# Editing a nanobody against a Chloroflexus glutaredoxin domain-containing protein

Target sequence: MAWQLTLYSAADCDDTAQTRALLHERQIVFHEHSIDHDPVAEQFVVFINGGYRSTPTLVFAAGRFKLVVTEPTEAELETALQIAAGLPPAH

Starting nanobody (VHH) sequence: QVQLVESGGGLVQAGGSLRLSCAASGYSVSDLDNGWYRQAPGKERELVAGILSDGGRTYYADSVKGRFTISRDNAKNTVYLQMNSLKPEDTAVYYCAALYQGGIRLEYWGQGTQVTVSS

Backbone model:
């Protein structure tokens, strides 16, 4: 894999459970980061979502790039995976 | 193609000031969200300051509020981070970033510039 994946989540978010299941179905390795008790992570999520505290937020990190997708549908997740596969490797 | 080049880093005494610049090409800084991140040794990269393209709303890490100011100059296509009252804990590599808005977004980072604050 050329990238690392972080799933930013919050408690009581049904969309997070759905996204987690899609990732597990595809056997994709990811790190889950809750924003509920992490003001730094929460501020990051708000910033990259244009002012909204939106979860789940997926971040694929590769080299000098981050690919961000928020509240993905299955189709959006597949598109993000295809784009991420073309990113340069992480350091 | 998007390129971001940071400059303005260096060694500074505690209590001093630095202004970081991020020269952008391949896009207009008014069209994208821009941010400054930092990474100290042994720590994960964290958002320091952000400025949204829509409305110009700004965000700051609590540790830098009141000391750092993000801004942009559309005519020079450049994003700035004014850093005042610098502390040794501000020592880090600082990265400029640009984020396209949309459903699936790509954030570009520059190469980084070192800031070292001595006591």
């Amino acid at each position: 894999m050329a990238w690392q994946l972080t799933l930013y989540s919050a408690a009581d978010c049904d969309d997070t459970a759905q996204t987690r299941a899609l990732l597990h179905e595809r056997q994709i390795v990811f790190h889950e980061h809750s924003i509920d008790h992490d003001p730094v992570a929460e501020q990051f999520v708000v910033f990259i979502n244009g002012g909204y505290r939106s979860t789940p937020t997926l971040v694929f990190a590769a080299g000098r790039f981050k690919l961000v997708v928020t509240e993905p549908t299955e189709a959006e997740l597949e598109t993000a995976l295809q784009i991420a596969a073309g990113l340069p490797p992480a350091h | 193609q998007v390129q971001l080049v940071e400059s303005g880093g260096g060694l500074v005494q505690a209590g001093g000031s630095l202004r970081l610049s991020c020269a952008a090409s391949g896009y207009s800084v008014s069209d994208l969200d821009n941010g400054w991140y930092r990474q100290a040794p042994g720590k994960e990269r964290e958002l320091v300051a952000g400025i949204l393209s829509d409305g110009g709303r700004t965000y700051y890490a609590d540790s830098v509020k009141g000391r750092f100011t993000i801004s942009r100059d559309n005519a020079k296509n450049t994003v700035y981070l004014q850093m005042n009252s610098l502390k040794p804990e501000d020592t880090a590599v600082y990265y400029c970033a640009a984020l396209y808005q949309g459903g699936i977004r790509l954030e570009y980072w520059g190469q980084g510039t070192q800031v070292t604050v001595s006591s």

The target is a glutaredoxin domain-containing protein from Chloroflexus, possibly just one domain of it. The site spans a helix and loop from Gln43 to Gly51, a strand and its flanking loops from Arg64 to Thr73, and a second helix bearing Glu76 and Thr79. At the start, the binder's CDR3 pairs backbone to backbone with that strand, while CDR1, CDR2 and nearby framework residues gather around target Phe47. Numbering is sequential along each chain and follows no antibody scheme.

All structures and binding outcomes here are computed, not measured. Each design is made from the running best and compared with it, and every edit is to the binder.

## Leu52→Asn/Leu106→Ile

Leu52 in CDR2 rests on target Phe47 and Gly50, and Leu106 in CDR3 on target Phe65 and Leu67. The design underperforms badly in silico and is dropped. No reliable complex emerges. Making one hydrophobic contact polar and reshaping another may weaken both ends of the interface, but the effects cannot be separated.

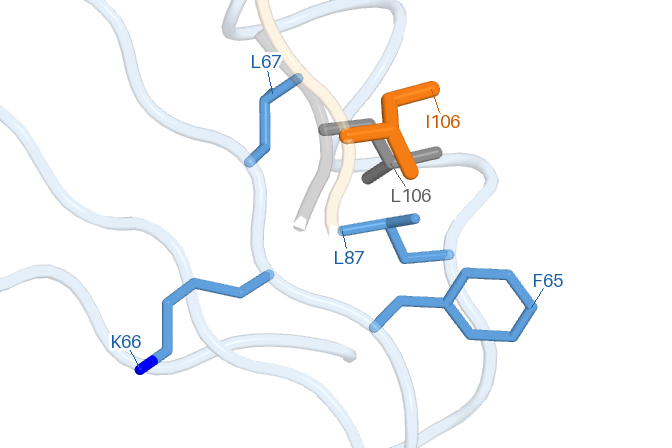
Leu106→Ile beside target Phe65, Lys66 and Leu67, with the old side chain gray, the new one orange and target residues blue. Only one of the repeated predictions is pictured each time, with dashes for its possible hydrogen bonds; the text goes by what most predictions agree on, which may be fewer bonds.

## Gly103→Arg

Gly103 in CDR3 only grazes target Val68, Val69 and Thr70. This edit is predicted to be beneficial, and the design becomes the running best. Arg103 forms a salt bridge with target Glu76 and hydrogen bonds to the backbone of Thr70 and Glu71. A long, positive side chain probably suits this spot because it reaches an acidic partner that glycine leaves unused.

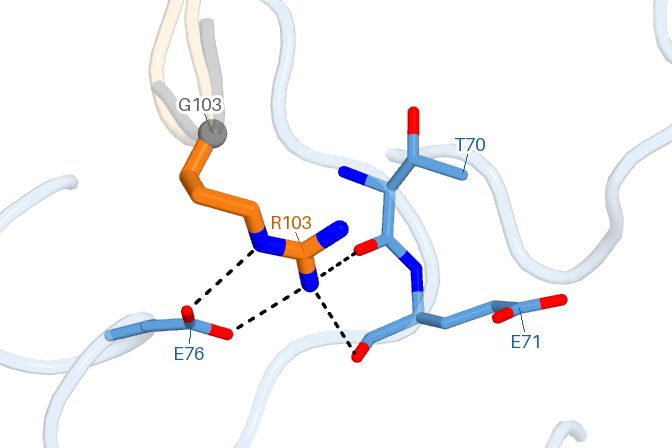
Gly103→Arg with target Thr70, Glu71 and Glu76.

## Leu99→Gly/Glu107→Ile

In CDR3, Leu99 leans on target Ile48, and Glu107 makes a backbone hydrogen bond with target Lys66. The pair outperforms the running best in silico, and both edits are carried forward.

Ile107 keeps the backbone bond and nestles against target Ile48, Lys66 and Val68, while Gly99 has no lasting contact. Binder Ile104 loses target Leu67 and Ala80, and Arg103 loses a bond to the Thr70 backbone. Isoleucine plausibly suits the strand and its nonpolar neighbors, perhaps using room vacated by Leu99, though neither edit is tested alone.

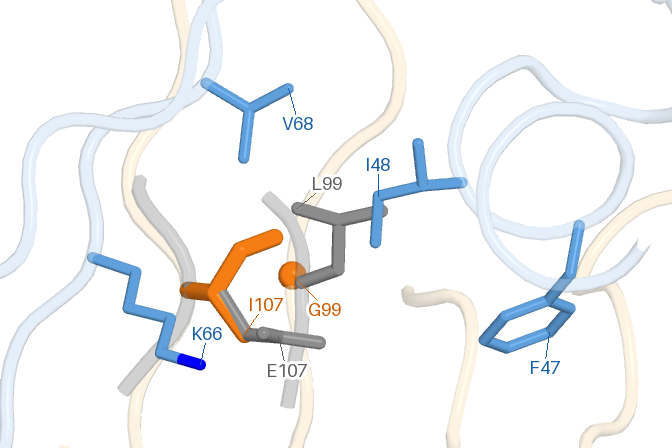
Glu107→Ile and Leu99→Gly near target Phe47, Ile48, Lys66 and Val68.

## Asp33→Pro/Tyr59→Thr

Asp33 in CDR1 touches target Phe47, and Tyr59 in CDR2 covers target Val46 and Phe47. The combination is predicted to be strongly deleterious and is discarded. The model cannot place the binder with confidence. Proline may distort CDR1, or threonine may be too small to cover the helix as the ring does.

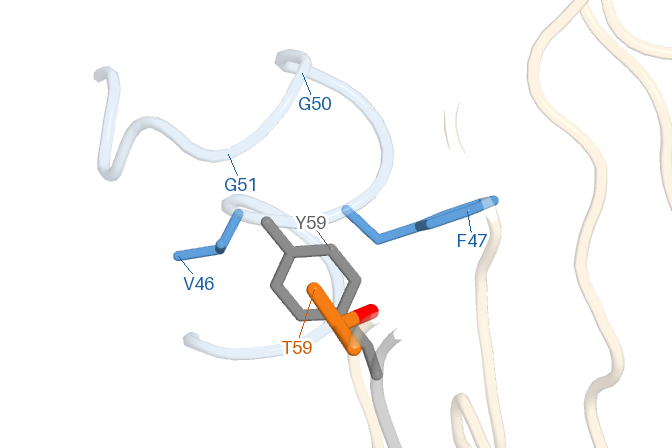
Tyr59→Thr with target Val46, Phe47, Gly50 and Gly51.

## Tyr100→Ser/Gly102→Arg

Neither Tyr100 nor Gly102, both in CDR3, has a stable contact with the target. In silico, the design outperforms the running best and replaces it.

The new residues make no lasting contact either. Between them, binder Gln101 now meets target Gly50, while a few contacts fade, including a hydrogen bond from binder Arg57 to that glycine's backbone. The contacts do not readily explain the gain; a change in the loop's preferred shape is one possibility.

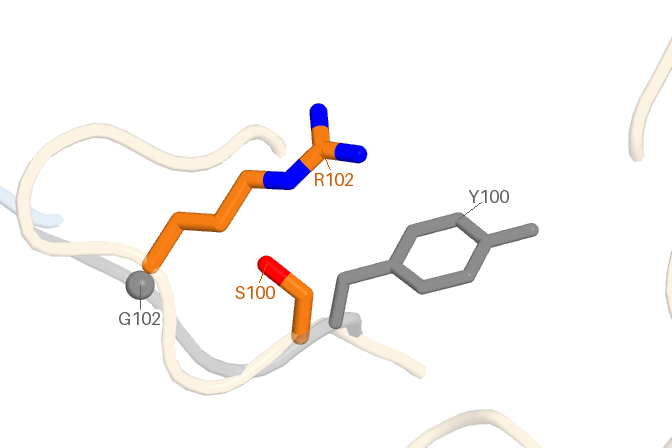
Tyr100→Ser and Gly102→Arg, with no target residue near enough to draw.

## Asn34→Thr/Gly35→Ala

Asn34 and Gly35 in CDR1 both skim target Phe47. A large deleterious effect is predicted, so the running best stands. Ala35 now presses on that ring, while Thr34 remains marginal. Meanwhile binder Asp33, Leu52 and Tyr59 lose target Phe47, Gly50 and Val46, respectively. Even an added methyl group may push the helix out of its seat, although Thr34 could also contribute.

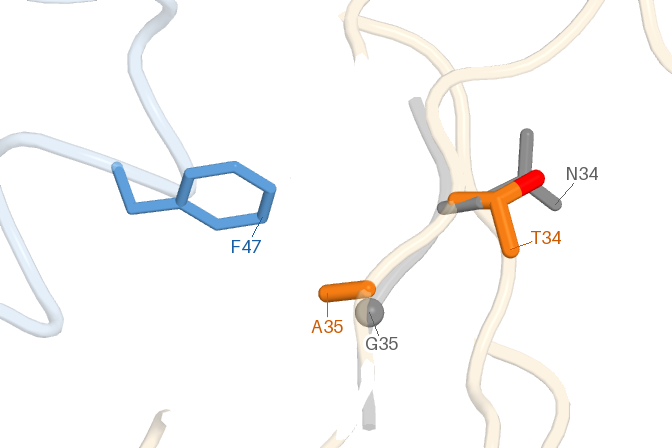
Gly35→Ala and Asn34→Thr next to target Phe47.

## Leu52→Asn/Arg57→Lys

In CDR2, Leu52 lies against target Phe47 and Gly50, and Arg57 brushes target Gly50 and Gly51. This design underperforms in silico and is not kept. Asn52 stays on Phe47 and hydrogen bonds to its backbone but loses Gly50, and Lys57 makes no steady contact. The new bond may not repay the lost nonpolar coverage. Since a complex still forms here, Asn52 need not abolish docking.

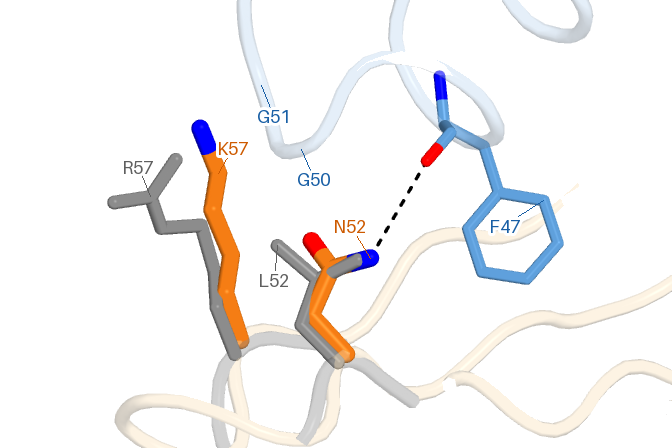
Leu52→Asn and Arg57→Lys with target Phe47, Gly50 and Gly51.

## Arg105→Lys/Ile107→Glu

Arg105 in CDR3 hydrogen bonds to target Asn49, Thr70 and the Ile48 backbone, and pairs backbones with Val68. Ile107 sits against target Phe65, Lys66 and Val68. The edits are predicted to be markedly deleterious and are rejected.

Lys105 retains the backbone bonds but loses Asn49 and Thr70. Glu107 touches target Ile48 and Lys66 but leaves Phe65 and Val68. Lysine probably cannot reproduce arginine's branching hydrogen bonds, and glutamate puts a charge beside nonpolar surface. Either could account for the decline.

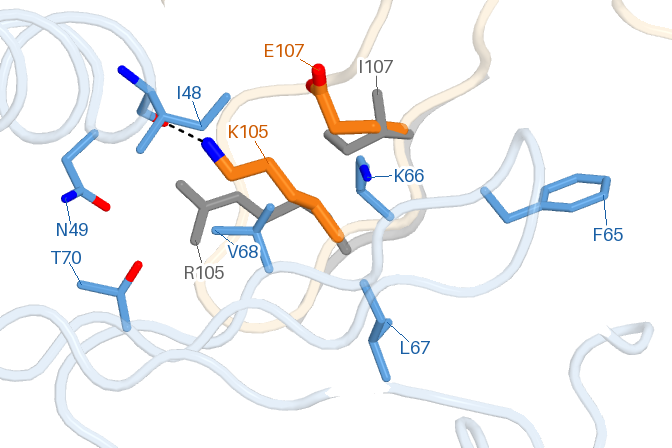
Arg105→Lys and Ile107→Glu among target Ile48, Asn49, Lys66, Val68 and Thr70.

## Ile51→Leu/Tyr59→Asn

Ile51 in CDR2 has only a glancing contact with target Phe47, whereas Tyr59 lies on both Val46 and Phe47. The design falls away sharply, underperforming the running best in silico, and is set aside. Leu51 remains peripheral, and Asn59 merely skirts target Gln43, Val46 and Phe47. Loss of the aromatic cover is the likelier cause, though an effect of Leu51 on the binder's fold remains possible.

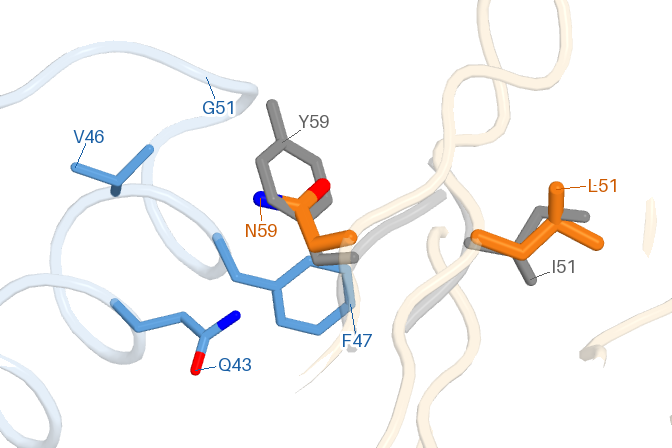
Tyr59→Asn and Ile51→Leu near target Gln43, Val46 and Phe47.

## Leu52→Phe/Arg103→Lys

Leu52 contacts target Phe47 and Gly50. Arg103 bonds to the backbone of target Thr70 and Glu71 and forms the salt bridge with Glu76. Together the edits are predicted to be about neutral, and the running best is unchanged.

Phe52 keeps leucine's contacts and adds target Gly51, while Lys103 preserves the backbone bonds and salt bridge. Both positions seem to accept a substitute of similar chemistry, although a gain at one could mask a loss at the other.

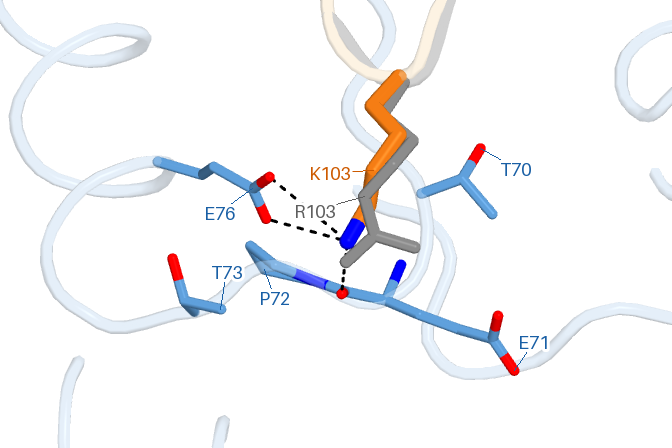
Arg103→Lys with target Thr70, Glu71 and Glu76.

## Arg57→Asn/Arg105→Phe

Arg57 sits at the fringe of target Gly50 and Gly51, while Arg105 links target Ile48, Asn49, Val68 and Thr70. In silico this design underperforms by a wide margin, and it is abandoned. No dependable binding mode is found. Phenylalanine's side chain cannot donate hydrogen bonds, which makes position 105 the stronger suspect.

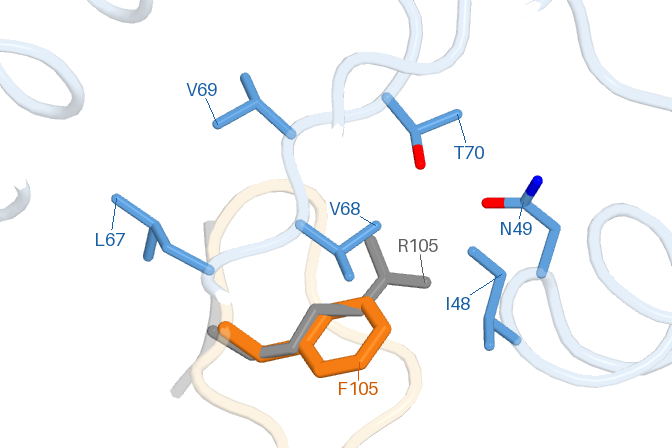
Arg105→Phe amid target Ile48, Asn49, Val68 and Thr70.

## Gly35→Tyr/Gly50→Tyr

The binder's Gly35 in CDR1 and Gly50 in CDR2 each lightly touch target Phe47. The predicted effect is severely deleterious, and neither edit is retained. The docking becomes uncertain. These glycines probably leave a hollow for the target's ring that tyrosines would fill, in line with the poor result for the design containing Ala35.

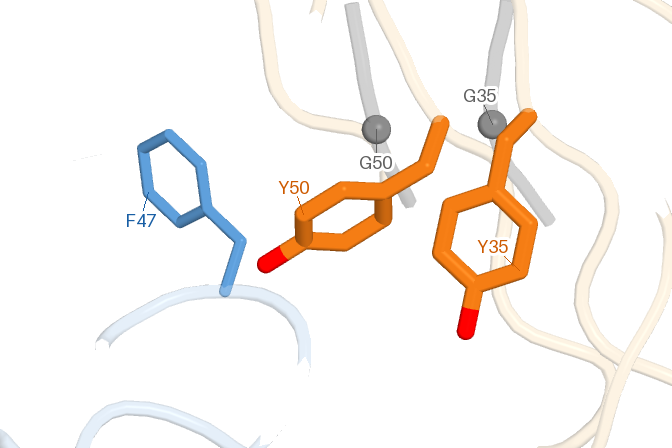
Gly35→Tyr and Gly50→Tyr with target Phe47.

## Arg103→Phe

Arg103 engages target Glu76 and the backbone of Thr70 and Glu71. This single edit is predicted to be highly deleterious, so arginine stays. No credible complex is obtained. The starting design docks with glycine here, so the missing salt bridge is probably only part of the cost: a rigid, nonpolar ring may also fit badly in this polar corner.

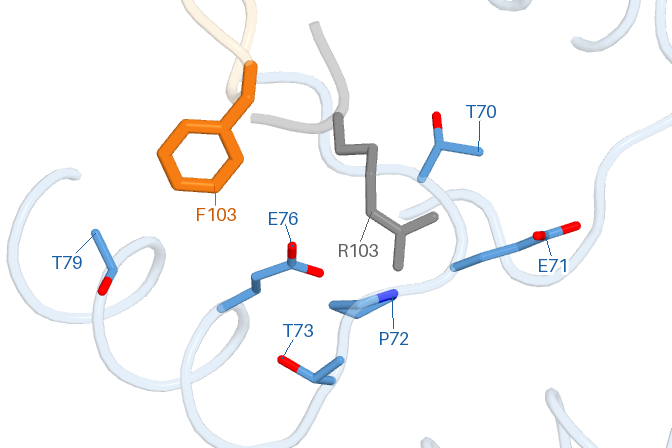
Arg103→Phe beside target Thr70, Glu71, Thr73 and Glu76.

## Arg105→Glu

Arg105 donates hydrogen bonds to target Asn49, Thr70 and the Ile48 backbone. With glutamate in its place, the design underperforms drastically in silico and goes no further. The binder has no well-defined position on the target. Glutamate is shorter and offers acceptors where donors appear to be needed. As a lone edit, it gives the most direct evidence that this position matters.

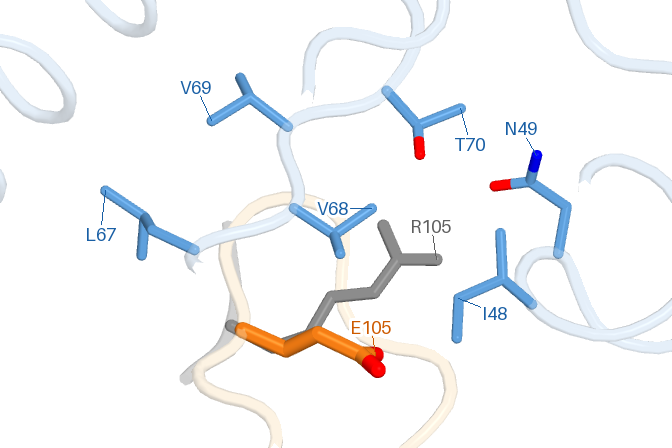
Arg105→Glu with target Ile48, Asn49, Val68 and Thr70.

## Leu52→Val/Arg105→Asn

Leu52 covers target Phe47 and Gly50, and Arg105 reaches from the target's strand to Ile48 and Asn49. These edits are predicted to be strongly deleterious and are left behind. The modelled placement is unreliable. Asparagine can donate hydrogen bonds but is probably too short to span arginine's partners, and the smaller Val52 may add to the loss.

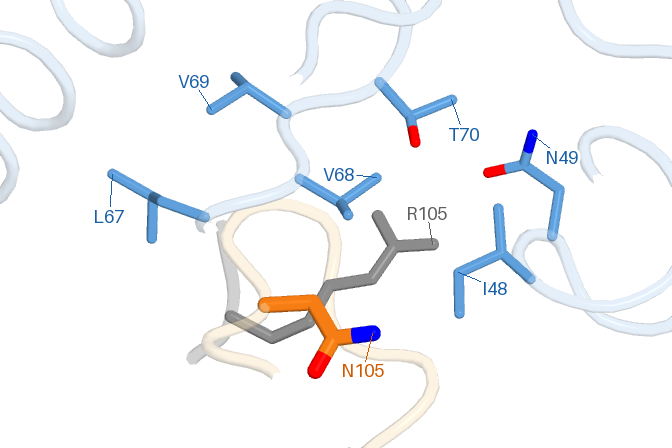
Arg105→Asn near target Ile48, Asn49, Val68 and Thr70.

## Arg105→Tyr/Leu106→Pro

Arg105 pairs with target Val68 and bonds to Ile48, Asn49 and Thr70, while Leu106 rests on target Leu67. The running best is retained, as the design heavily underperforms it in silico. No trustworthy arrangement results. Tyrosine's hydroxyl is unlikely to replace arginine's network, and proline may kink CDR3 where it follows the target's strand.

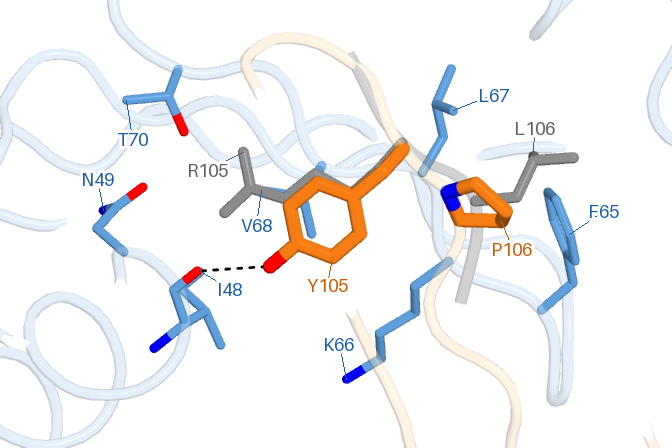
Arg105→Tyr and Leu106→Pro along target Ile48, Asn49, Leu67, Val68 and Thr70.

## Gln101→Ser

Gln101 in CDR3 lies against target Gly50. Shortening it is predicted to be deleterious, and glutamine is kept. Ser101 touches target Asn49 instead, with no other contact changes. Glutamine's length probably lets it cover the loop beyond the helix more fully.

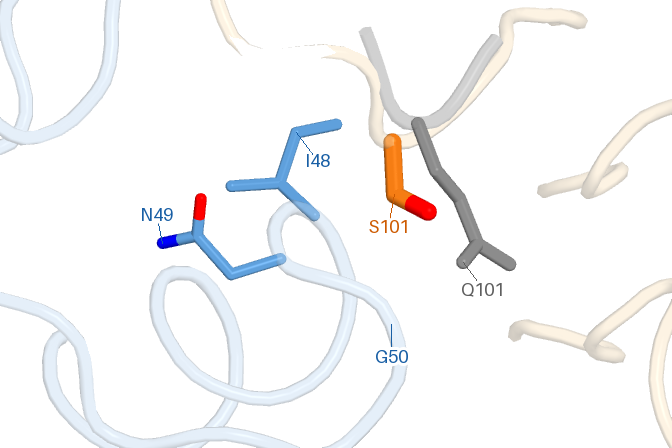
Gln101→Ser with target Ile48, Asn49 and Gly50.

## Arg57→Pro/Tyr59→Trp

Arg57 is only just in contact with target Gly50 and Gly51, and Tyr59 sits on target Val46 and Phe47. The design underperforms greatly in silico and is not adopted. Its position on the target cannot be settled. Tryptophan may be too large, or proline may bend CDR2, so this does not establish whether another aromatic residue could serve at position 59.

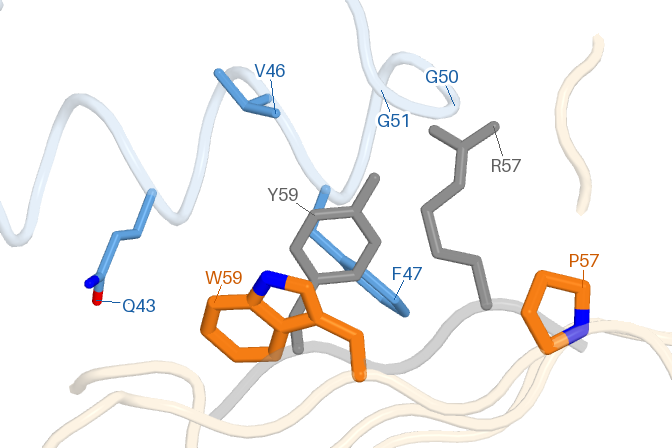
Tyr59→Trp and Arg57→Pro near target Val46, Phe47, Gly50 and Gly51.

## Leu106→Glu/Ile107→Trp

Leu106 meets target Leu67, and Ile107 fits against target Phe65, Lys66 and Val68. Predicted to be very deleterious, the pair is not carried forward. Glu106 trades Leu67 for Phe65. Trp107 keeps the backbone bond to Lys66 and the Val68 contact but extends to target Phe47 and Ile48, and binder Asp33 loses Phe47. A charge beside hydrophobic residues, crowding by tryptophan, or both may be responsible.

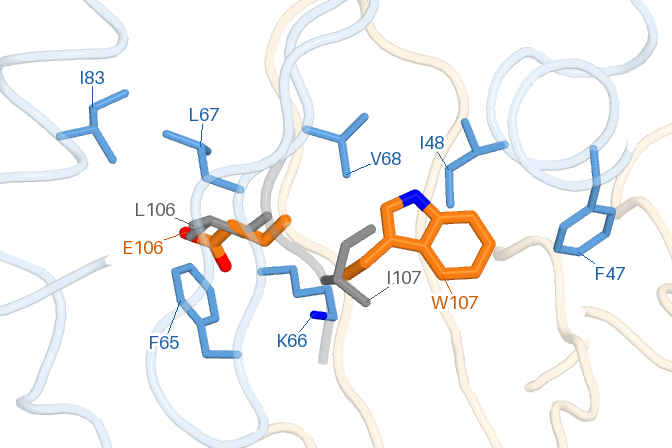
Ile107→Trp and Leu106→Glu among target Phe47, Ile48, Phe65, Leu67 and Val68.

## The overall best design

The best design carries Leu99→Gly/Tyr100→Ser/Gly102→Arg/Gly103→Arg/Glu107→Ile, all in CDR3. It far outperforms the starting nanobody in silico, and its interface is predicted with confidence.

Final sequence: QVQLVESGGGLVQAGGSLRLSCAASGYSVSDLDNGWYRQAPGKERELVAGILSDGGRTYYADSVKGRFTISRDNAKNTVYLQMNSLKPEDTAVYYCAAGSQRRIRLIYWGQGTQVTVSS

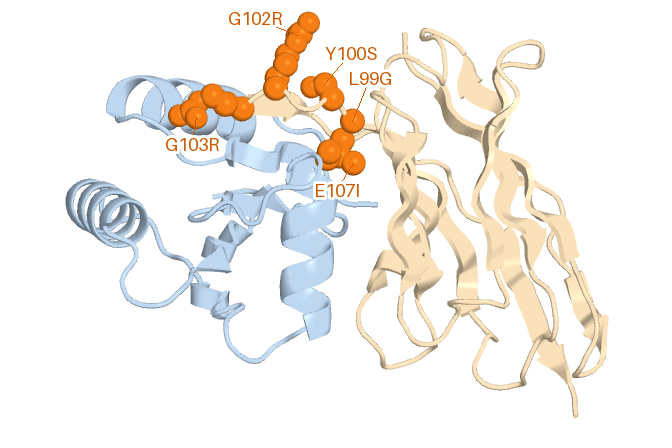
The final complex, with the target pale blue, the binder pale orange and side chains that differ from the start as orange spheres.

## What this target wants from a binder

The predictions favor a CDR3 that runs along the target's strand, with binder positions 103, 105 and 107 pairing backbones with Thr70, Val68 and Lys66. They favor a long, positive side chain at 103 to meet target Glu76: arginine, or possibly lysine. At 105 they favor arginine, which bonds to target Ile48, Asn49 and Thr70. Every design replacing it fares far worse, though only glutamate is tested alone.

Around these polar anchors, the favored design places medium-sized hydrophobic residues: Ile104 on target Val69 and Thr79, Leu106 on Leu67, and Ile107 on Phe65, Lys66 and Val68. Binder Gln101 reaches target Gly50, and framework Trp109 lies on target Arg64 and Phe65.

At target Phe47, the predictions favor open space from binder Gly35 and Gly50, bordered by Tyr59 and by leucine or perhaps phenylalanine at 52. They argue against phenylalanine at 103, glutamate at 105 and serine at 101. Less certainly, because the edits come in pairs, they also disfavor filling the glycine hollow, shrinking Tyr59, putting acidic residues at 106 or 107, and introducing proline into the contacting loops.